# Editing a minibinder against an ArsR family regulator

The target, an ArsR family transcriptional regulator from Alphaproteobacteria: MSGNVFEGYSDHFDAEVRLVILKALADEPAKAMSDSLIMVVLKEFAVRRSREYLHTQLDWLERQAGAVRLRKAGTAIIAHLTERGQEHLDRDGMIVGIKQPSLPR

The starting design, an 81-residue minibinder: DPESDQFFMSLALQAAQNVVRRNGDEDDPEIADLVRQMEEIHARRGEVEVFMPVLRRLIEIYRTKSPEAYKILKLGLKILE

Backbone model:
């Protein structure tokens, strides 16, 4: 299915997955993960999508949101959490298209 | 957002089930009871506030049993926060 005017329809699931990705990156000491490691994390949480789906989300997170920075390392893509991405996680400025984290409970 | 809370509880529950299975802990009475509680809370669309203490207990059990399991479960908790 190609992207279209129904961005809001597909955005619900995508927005939730984007939050999972950012939280996984923030949990790493280096604030960075390869695409292969992100795939492993998503599988643990039963988010079973293709590597191409993940690359689409990472591209969006970089280009539209500025929430990650992507670097190629051979055939791997390394995603690094940016200050802007961390600000979203801290609730210091909402990024439209990424689920808002809950307040501490 | 109740729909997102239910979704994230589902993710955390599935991670817990995967961790327990991978560690061969399905027959441990305390662990099995905690997982069943999480399953029940999610199935009845219960509140995150009721779910999180049960998950925290499971995390504490795994803190000394398996660093890998502990890390995955902690991430599940962070996703709910």
């Amino acid at each position: 299915m190609s992207g279209n005017v129904f961005e809001g329809y597909s955005d619900h699931f995508d927005a939730e997955v984007r939050l999972v990705i950012l939280k996984a990156l923030a949990d790493e000491p280096a604030k960075a993960m390869s695409d292969s490691l992100i795939m492993v994390v998503l599988k643990e949480f039963a988010v079973r999508r293709s590597r191409e789906y993940l690359h689409t989300q990472l591209d969006w997170l970089e280009r539209q949101a500025g929430a990650v920075r992507l670097r190629k390392a051979g055939t791997a893509i390394i995603a690094h959490l940016t200050e802007r991405g961390q600000e979203h996680l801290d609730r210091d400025g909402m990024i439209v298209g990424i689920k808002q984290p809950s307040l501490p409970r | 957002d109740p729909e997102s809370d239910q979704f994230f509880m589902s993710l955390a529950l599935q991670a817990a089930q995967n961790v327990v299975r991978r560690n061969g802990d399905e027959d441990d009475p305390e662990i099995a009871d905690l997982v069943r509680q999480m399953e029940e809370i999610h199935a009845r669309r219960g509140e995150v506030e009721v779910f999180m203490p049960v998950l925290r207990r499971l995390i504490e059990i795994y803190r000394t049993k398996s660093p890998e399991a502990y890390k995955i479960l902690k991430l599940g908790l962070k996703i709910l926060e």

The target's site has a hydrophobic centre (Val20, Ala24, Phe45, Val47) bordered by charged residues, including Glu16, Asp27, Glu28, Glu44, Lys99 and Arg105. The binder covers it mainly with helices 1 and 4, while helix 3 reaches the target's Arg105.

All structures and binding effects here, however plausible, are computed rather than measured. Each variant is built from and compared with the incumbent, the best design so far.

## 1. What does Ser4Asn/Asn18Lys/Met52Glu do?

Prediction: The modelled interaction gets much weaker. In the incumbent's helix 1, Ser4 hydrogen-bonds to target Glu16 and Lys99, and Asn18 to the backbone of target Glu44; Met52 in helix 3 grazes target Arg105. The variant cannot be placed reliably, so its contacts are unknown.

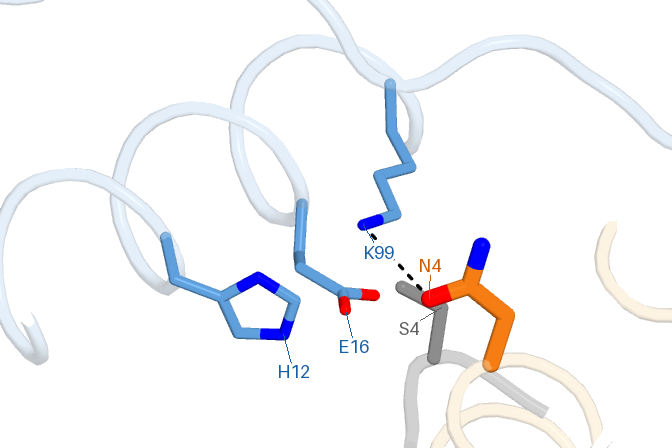
Ser4Asn near target His12, Glu16 and Lys99, with the old side chain gray, the new one orange and target residues blue. In every panel, a dashed line is a polar contact in that particular model; a bond that most other predictions lack is treated as absent in the text.

## 2. How does Ser4Lys/Asn18Asp fare?

Prediction: It is a far poorer predicted binder, with no dependable binding mode. Two neutral hydrogen-bonding residues become charged. Lys4 may repel target Lys99, and Asp18 may repel target Glu44.

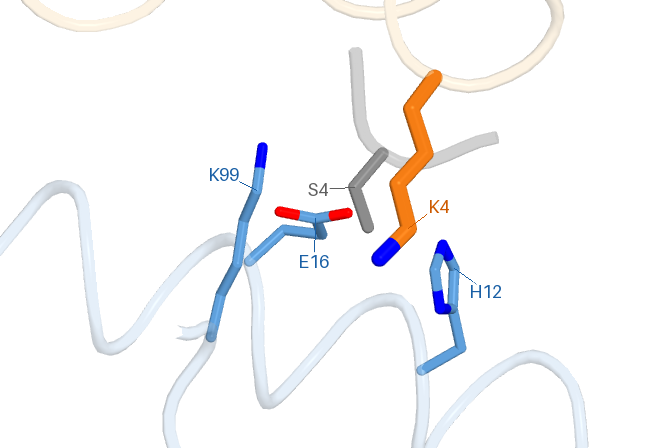
Ser4Lys beside target His12, Glu16 and Lys99.

## 3. What follows from Gln17Lys?

Prediction: This edit is expected to enhance affinity greatly, and the variant becomes the incumbent. Neither side chain at this helix 1 position steadily contacts the target. Binder Ser4 gains a hydrogen bond to target His12, but the contacts do not really explain so large a gain.

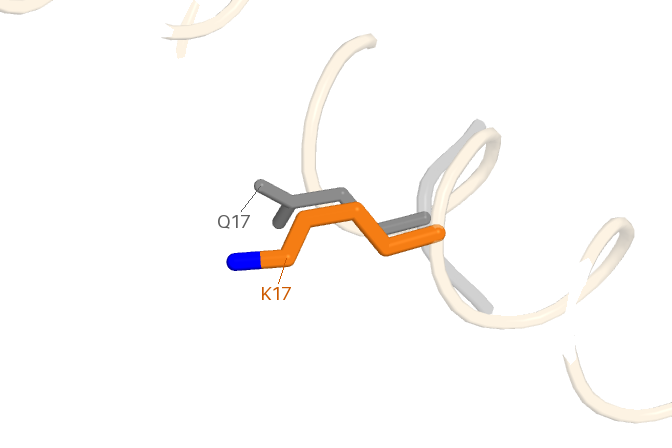
Gln17Lys, with no target residue close enough to draw.

## 4. What is the effect of Glu3Asn/Ile72Met/Leu75Phe?

Prediction: The trio is predicted to diminish binding sharply. Binder position 3 stays marginal to the interface. In helix 4, Met72 lies against target Glu44 and Phe45, while Phe75 adds target Val20 and Val41 to leucine's partners. The extra contacts bring no net benefit, perhaps because the ring crowds the site.

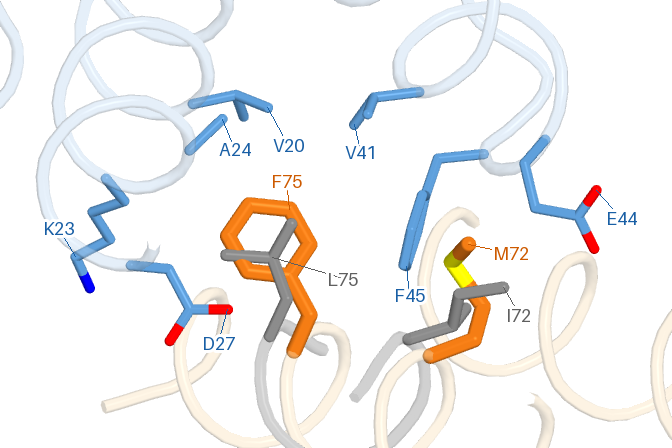
Leu75Phe and Ile72Met among target Val20, Ala24, Val41, Glu44 and Phe45.

## 5. What about Glu3Tyr/Asn18Tyr?

Prediction: Affinity is expected to be much reduced, and no trustworthy complex emerges. In the incumbent, Glu3 only brushes target His12 and Glu16, whereas Asn18 bonds to the target backbone. A bulky ring may disrupt that bond, though either edit could be responsible.

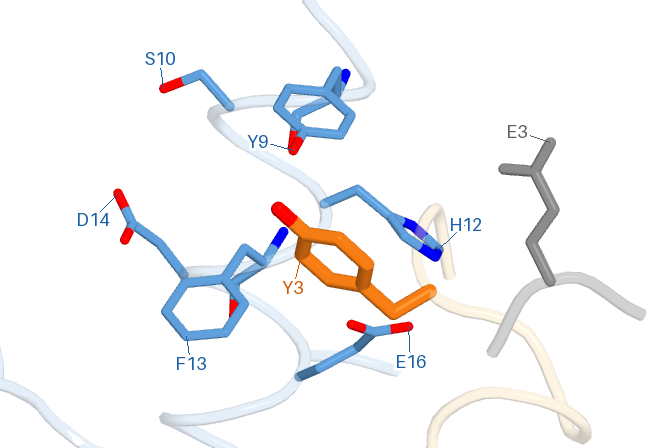
Glu3Tyr, overlaid on the earlier design's pose, near target His12, Phe13 and Glu16.

## 6. How does Arg22Lys/Leu75His compare?

Prediction: The modelled interaction becomes far weaker, and its geometry uncertain. The incumbent's Arg22 forms a salt bridge with target Glu44, and its Leu75 rests against target Lys23, Ala24 and Phe45. Lysine keeps the charge with less reach, and histidine may suit that largely nonpolar patch poorly.

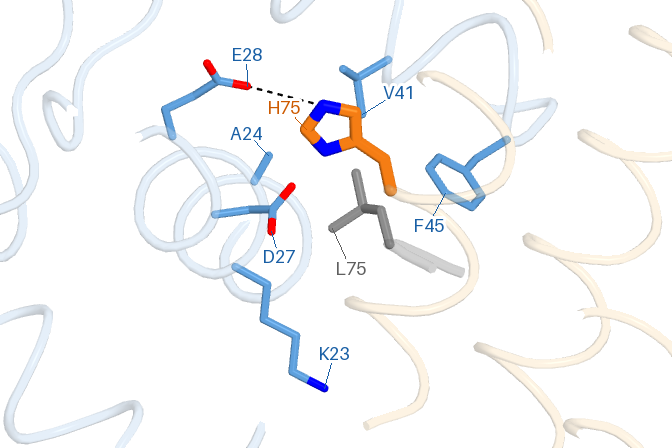
Leu75His near target Lys23, Ala24 and Phe45.

## 7. What happens with Ser4Tyr/Gly76Ile?

Prediction: The pair is expected to reduce affinity severely, leaving no clear docking arrangement. Both replaced residues are small: Ser4 bonds to target His12 and Glu16, and Gly76 in helix 4 skims target Phe45. Larger side chains may hold the helices away from the site.

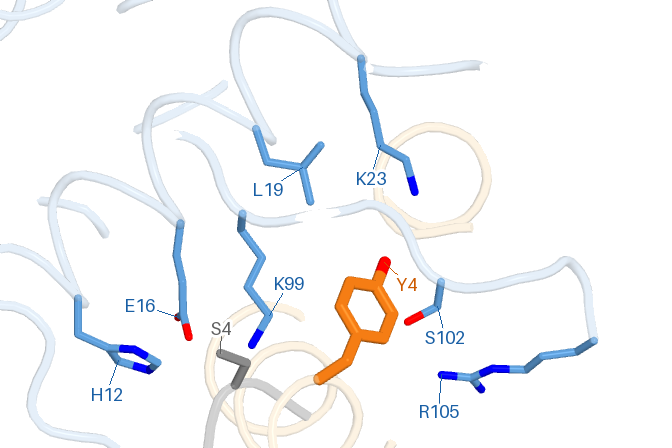
Ser4Tyr near target His12, Glu16 and Lys99.

## 8. What does Phe8Trp/Leu11Asp/Gly76Phe change?

Prediction: This is a much poorer predicted binder, whose placement is unresolved. In the incumbent's helix 1, Phe8 meets target Glu16, Leu19 and Lys99, and Leu11 covers target Phe45 and Val47. Burying aspartate there is probably costly, as may be the added bulk at binder positions 8 and 76.

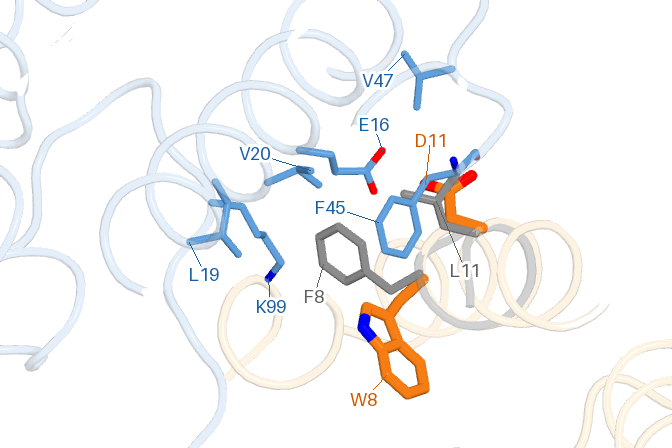
Phe8Trp and Leu11Asp, overlaid on the earlier design's pose, near target Leu19, Phe45, Val47 and Lys99.

## 9. How does Leu11Val/Ile79Leu turn out?

Prediction: These conservative edits are predicted to diminish binding greatly. Val11 keeps target Phe45 but loses Val47, while Leu79 in helix 4 keeps target Val20 and Phe45 and adds Lys23. Binder Ser4 loses its bond to target His12. These modest shifts leave the large drop unexplained.

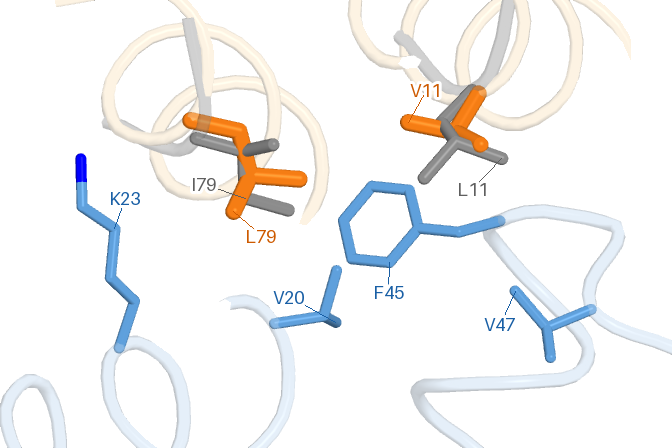
Ile79Leu and Leu11Val with target Val20, Lys23, Phe45 and Val47.

## 10. What comes of Leu75Arg?

Prediction: The modelled interaction gets far weaker. Arg75 forms salt bridges with target Glu28 and Glu44 and touches Val41 and Phe45, but gives up Lys23 and Ala24. Among other shifts, binder Arg22 loses its own bridge to Glu44. New ion pairs apparently cannot replace a well-fitting leucine.

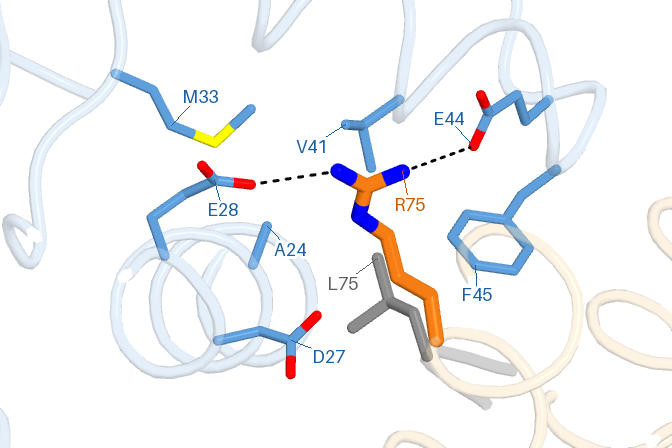
Leu75Arg among target Ala24, Glu28, Val41, Glu44 and Phe45.

## 11. What about Phe7Gln/Leu75Phe/Gly76Ser?

Prediction: The variant is a far poorer predicted binder and has no settled position on the target. It removes the helix 1 ring that lies against target Phe13 and Glu16, and enlarges two residues facing target Phe45. Lost packing, crowding or both could be responsible.

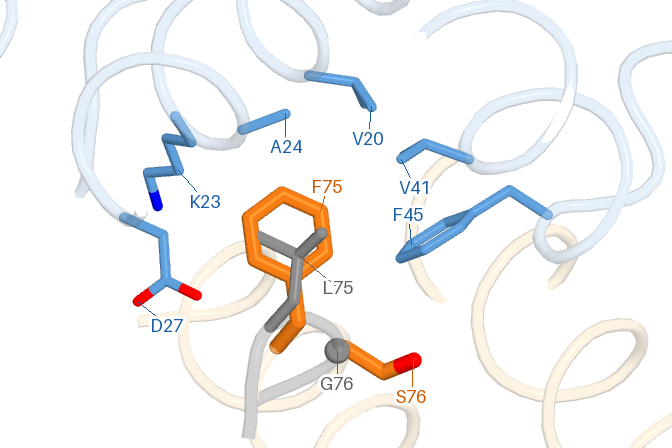
Leu75Phe and Gly76Ser near target Val20, Ala24, Val41 and Phe45.

## 12. How does Leu11Phe/Asn18Asp fare?

Prediction: It is expected to reduce affinity steeply, and its contacts cannot be assigned. Phenylalanine may be too large for leucine's place beside target Phe45 and Val47. Aspartate also lacks the amide with which Asn18 can donate a hydrogen bond to the target backbone.

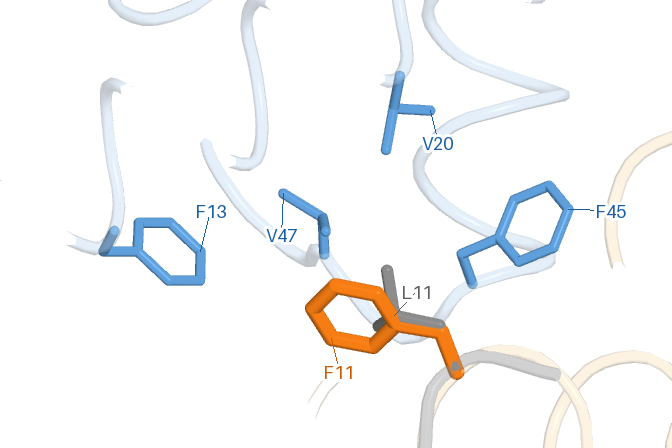
Leu11Phe beside target Phe13, Val20, Phe45 and Val47.

## 13. What does Glu68Tyr/Glu81Gln do?

Prediction: The pair is predicted to boost binding, and both edits join Gln17Lys in the incumbent. Glu68 in helix 4 has no steady partner, whereas Tyr68 leans against target Glu44 and hydrogen-bonds to it. At the binder's end, Gln81 retains backbone bonds with target Lys23 and Ser102. Binder Leu80 gains a backbone bond to target Arg105, while Ser4 loses target His12. The tyrosine contact is a plausible cause, but removing negative charge may also help.

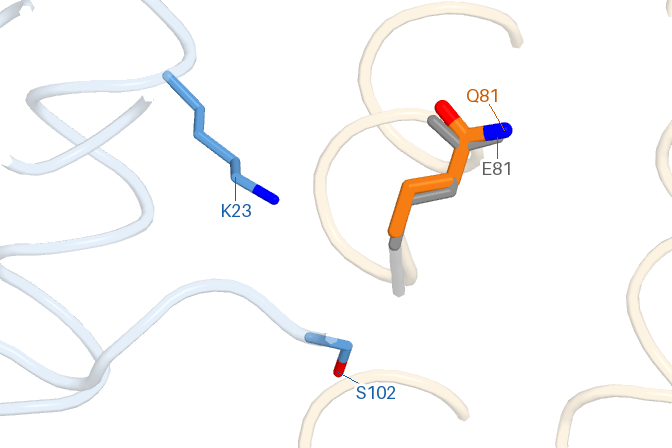
Glu81Gln with target Lys23 and Ser102.

## 14. What is the effect of Val48Met/Lys71Leu?

Prediction: Binding is predicted to diminish markedly. Unlike Val48, Met48 has no lasting contact with target Arg105, and binder Glu49 and Leu80 lose their bonds to that arginine too. Leu71 gives up lysine's salt bridge to target Glu28 and merely brushes Asp27. Losses on either stretch of the charged rim could account for the decline.

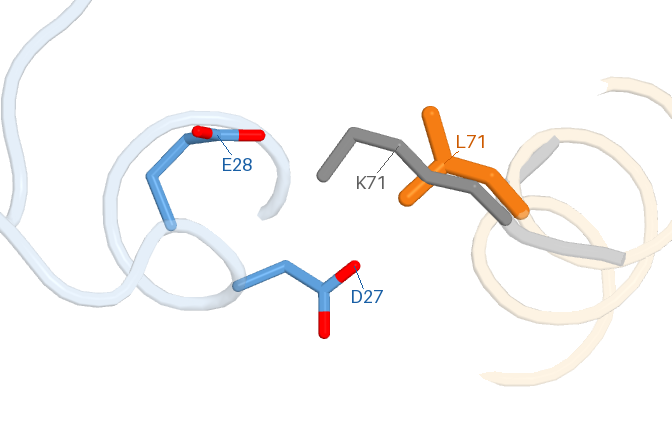
Lys71Leu near target Asp27 and Glu28.

## 15. What follows from Ile72Arg?

Prediction: The modelled interaction is essentially unchanged, so the incumbent stays. Arg72 adds a salt bridge to target Glu44 but loses isoleucine's contact with Phe45, and binder Leu80 loses its bond to target Arg105. Gains and losses seem to cancel.

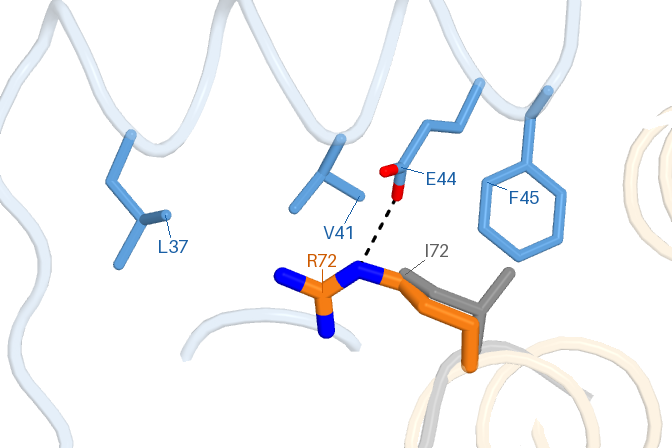
Ile72Arg beside target Leu37, Val41, Glu44 and Phe45.

## 16. How does Leu11Tyr/Glu49Asp/Ile79Ala compare?

Prediction: It is a much poorer predicted binder, without a reliable bound structure. Tyr11 may crowd target Phe45, Asp49 may fall short of glutamate's salt bridge to target Arg105, and Ala79 offers less surface to target Val20 and Phe45. These effects cannot be separated.

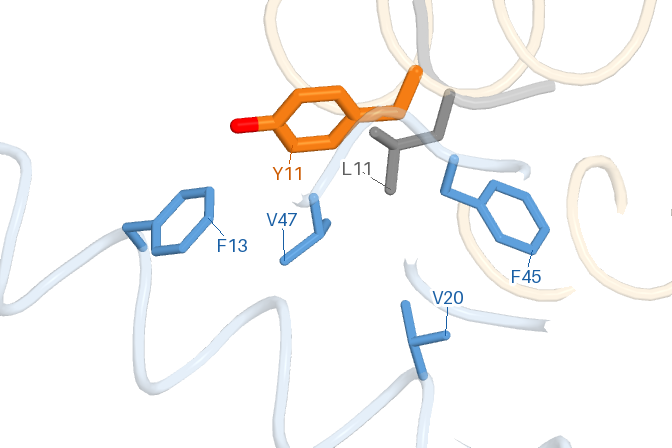
Leu11Tyr near target Phe13, Val20, Phe45 and Val47.

## 17. What happens with Leu11Ile/Gln14Ala/Val50Glu?

Prediction: The modelled interaction gets stronger, and all three edits are carried forward. Ile11 keeps target Phe45 but loses Val47. Ala14 only grazes target Glu44, Phe45 and Ala46, where glutamine rests against Ala46, and position 50 in helix 3 still has no steady partner. Binder Ser4 gains packing against target Glu16, while Leu80 loses its bond to target Arg105. The contacts offer no clear reason for the gain.

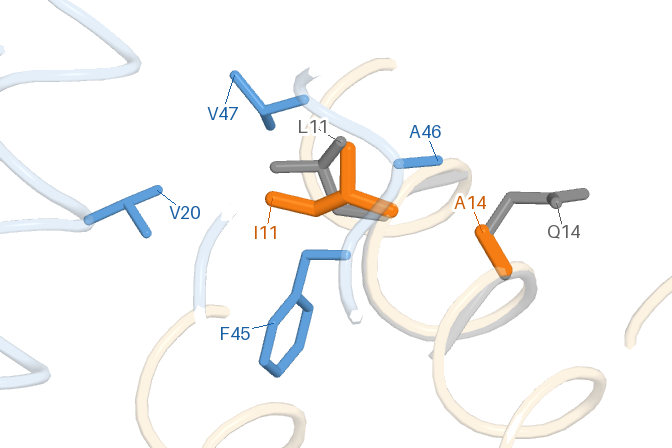
Leu11Ile and Gln14Ala with target Val20, Phe45, Ala46 and Val47.

## Which design comes out best?

Variant 17, carrying Leu11Ile/Gln14Ala/Gln17Lys/Val50Glu/Glu68Tyr/Glu81Gln, is a far better predicted binder than the starting design, and its interface is modelled with confidence.

Its sequence: DPESDQFFMSIALAAAKNVVRRNGDEDDPEIADLVRQMEEIHARRGEVEEFMPVLRRLIEIYRTKSPYAYKILKLGLKILQ

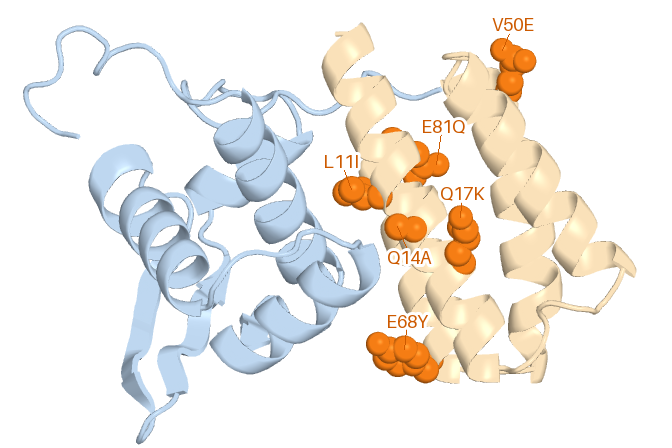
The whole final complex, with the target pale blue, the binder pale orange and side chains that differ from the start as orange spheres.

## What does this target want from a binder?

The predictions favor compact aliphatic side chains around target Phe45, supplied by binder Ile11, Ala15, Leu75 and Ile79, with Gly76 leaving room. Position 72 accepts isoleucine or arginine. Binder Phe7 and Phe8 extend the packing toward target Phe13 and Leu19.

At the rim, they favor complementary charges: binder Asp1 with target Lys99, Asp5 and Glu49 with target Arg105, Arg22 with target Glu44, and Lys71 and Lys78 with the target's Asp27–Glu28 patch. Binder Ser4, Asn18 and Tyr68 supply neutral hydrogen bonds. Lys17 is the only gain traced to a single edit, although it has no steady target contact.

The predictions argue most directly against arginine at binder position 75. Rings at 11 or 75, larger residues at 4 or 76, and replacements of Asn18 or Ile79 also appear only in much poorer predicted binders, though always alongside other edits. Overall, they favor preserving the fit at the hydrophobic centre over simply adding contacts.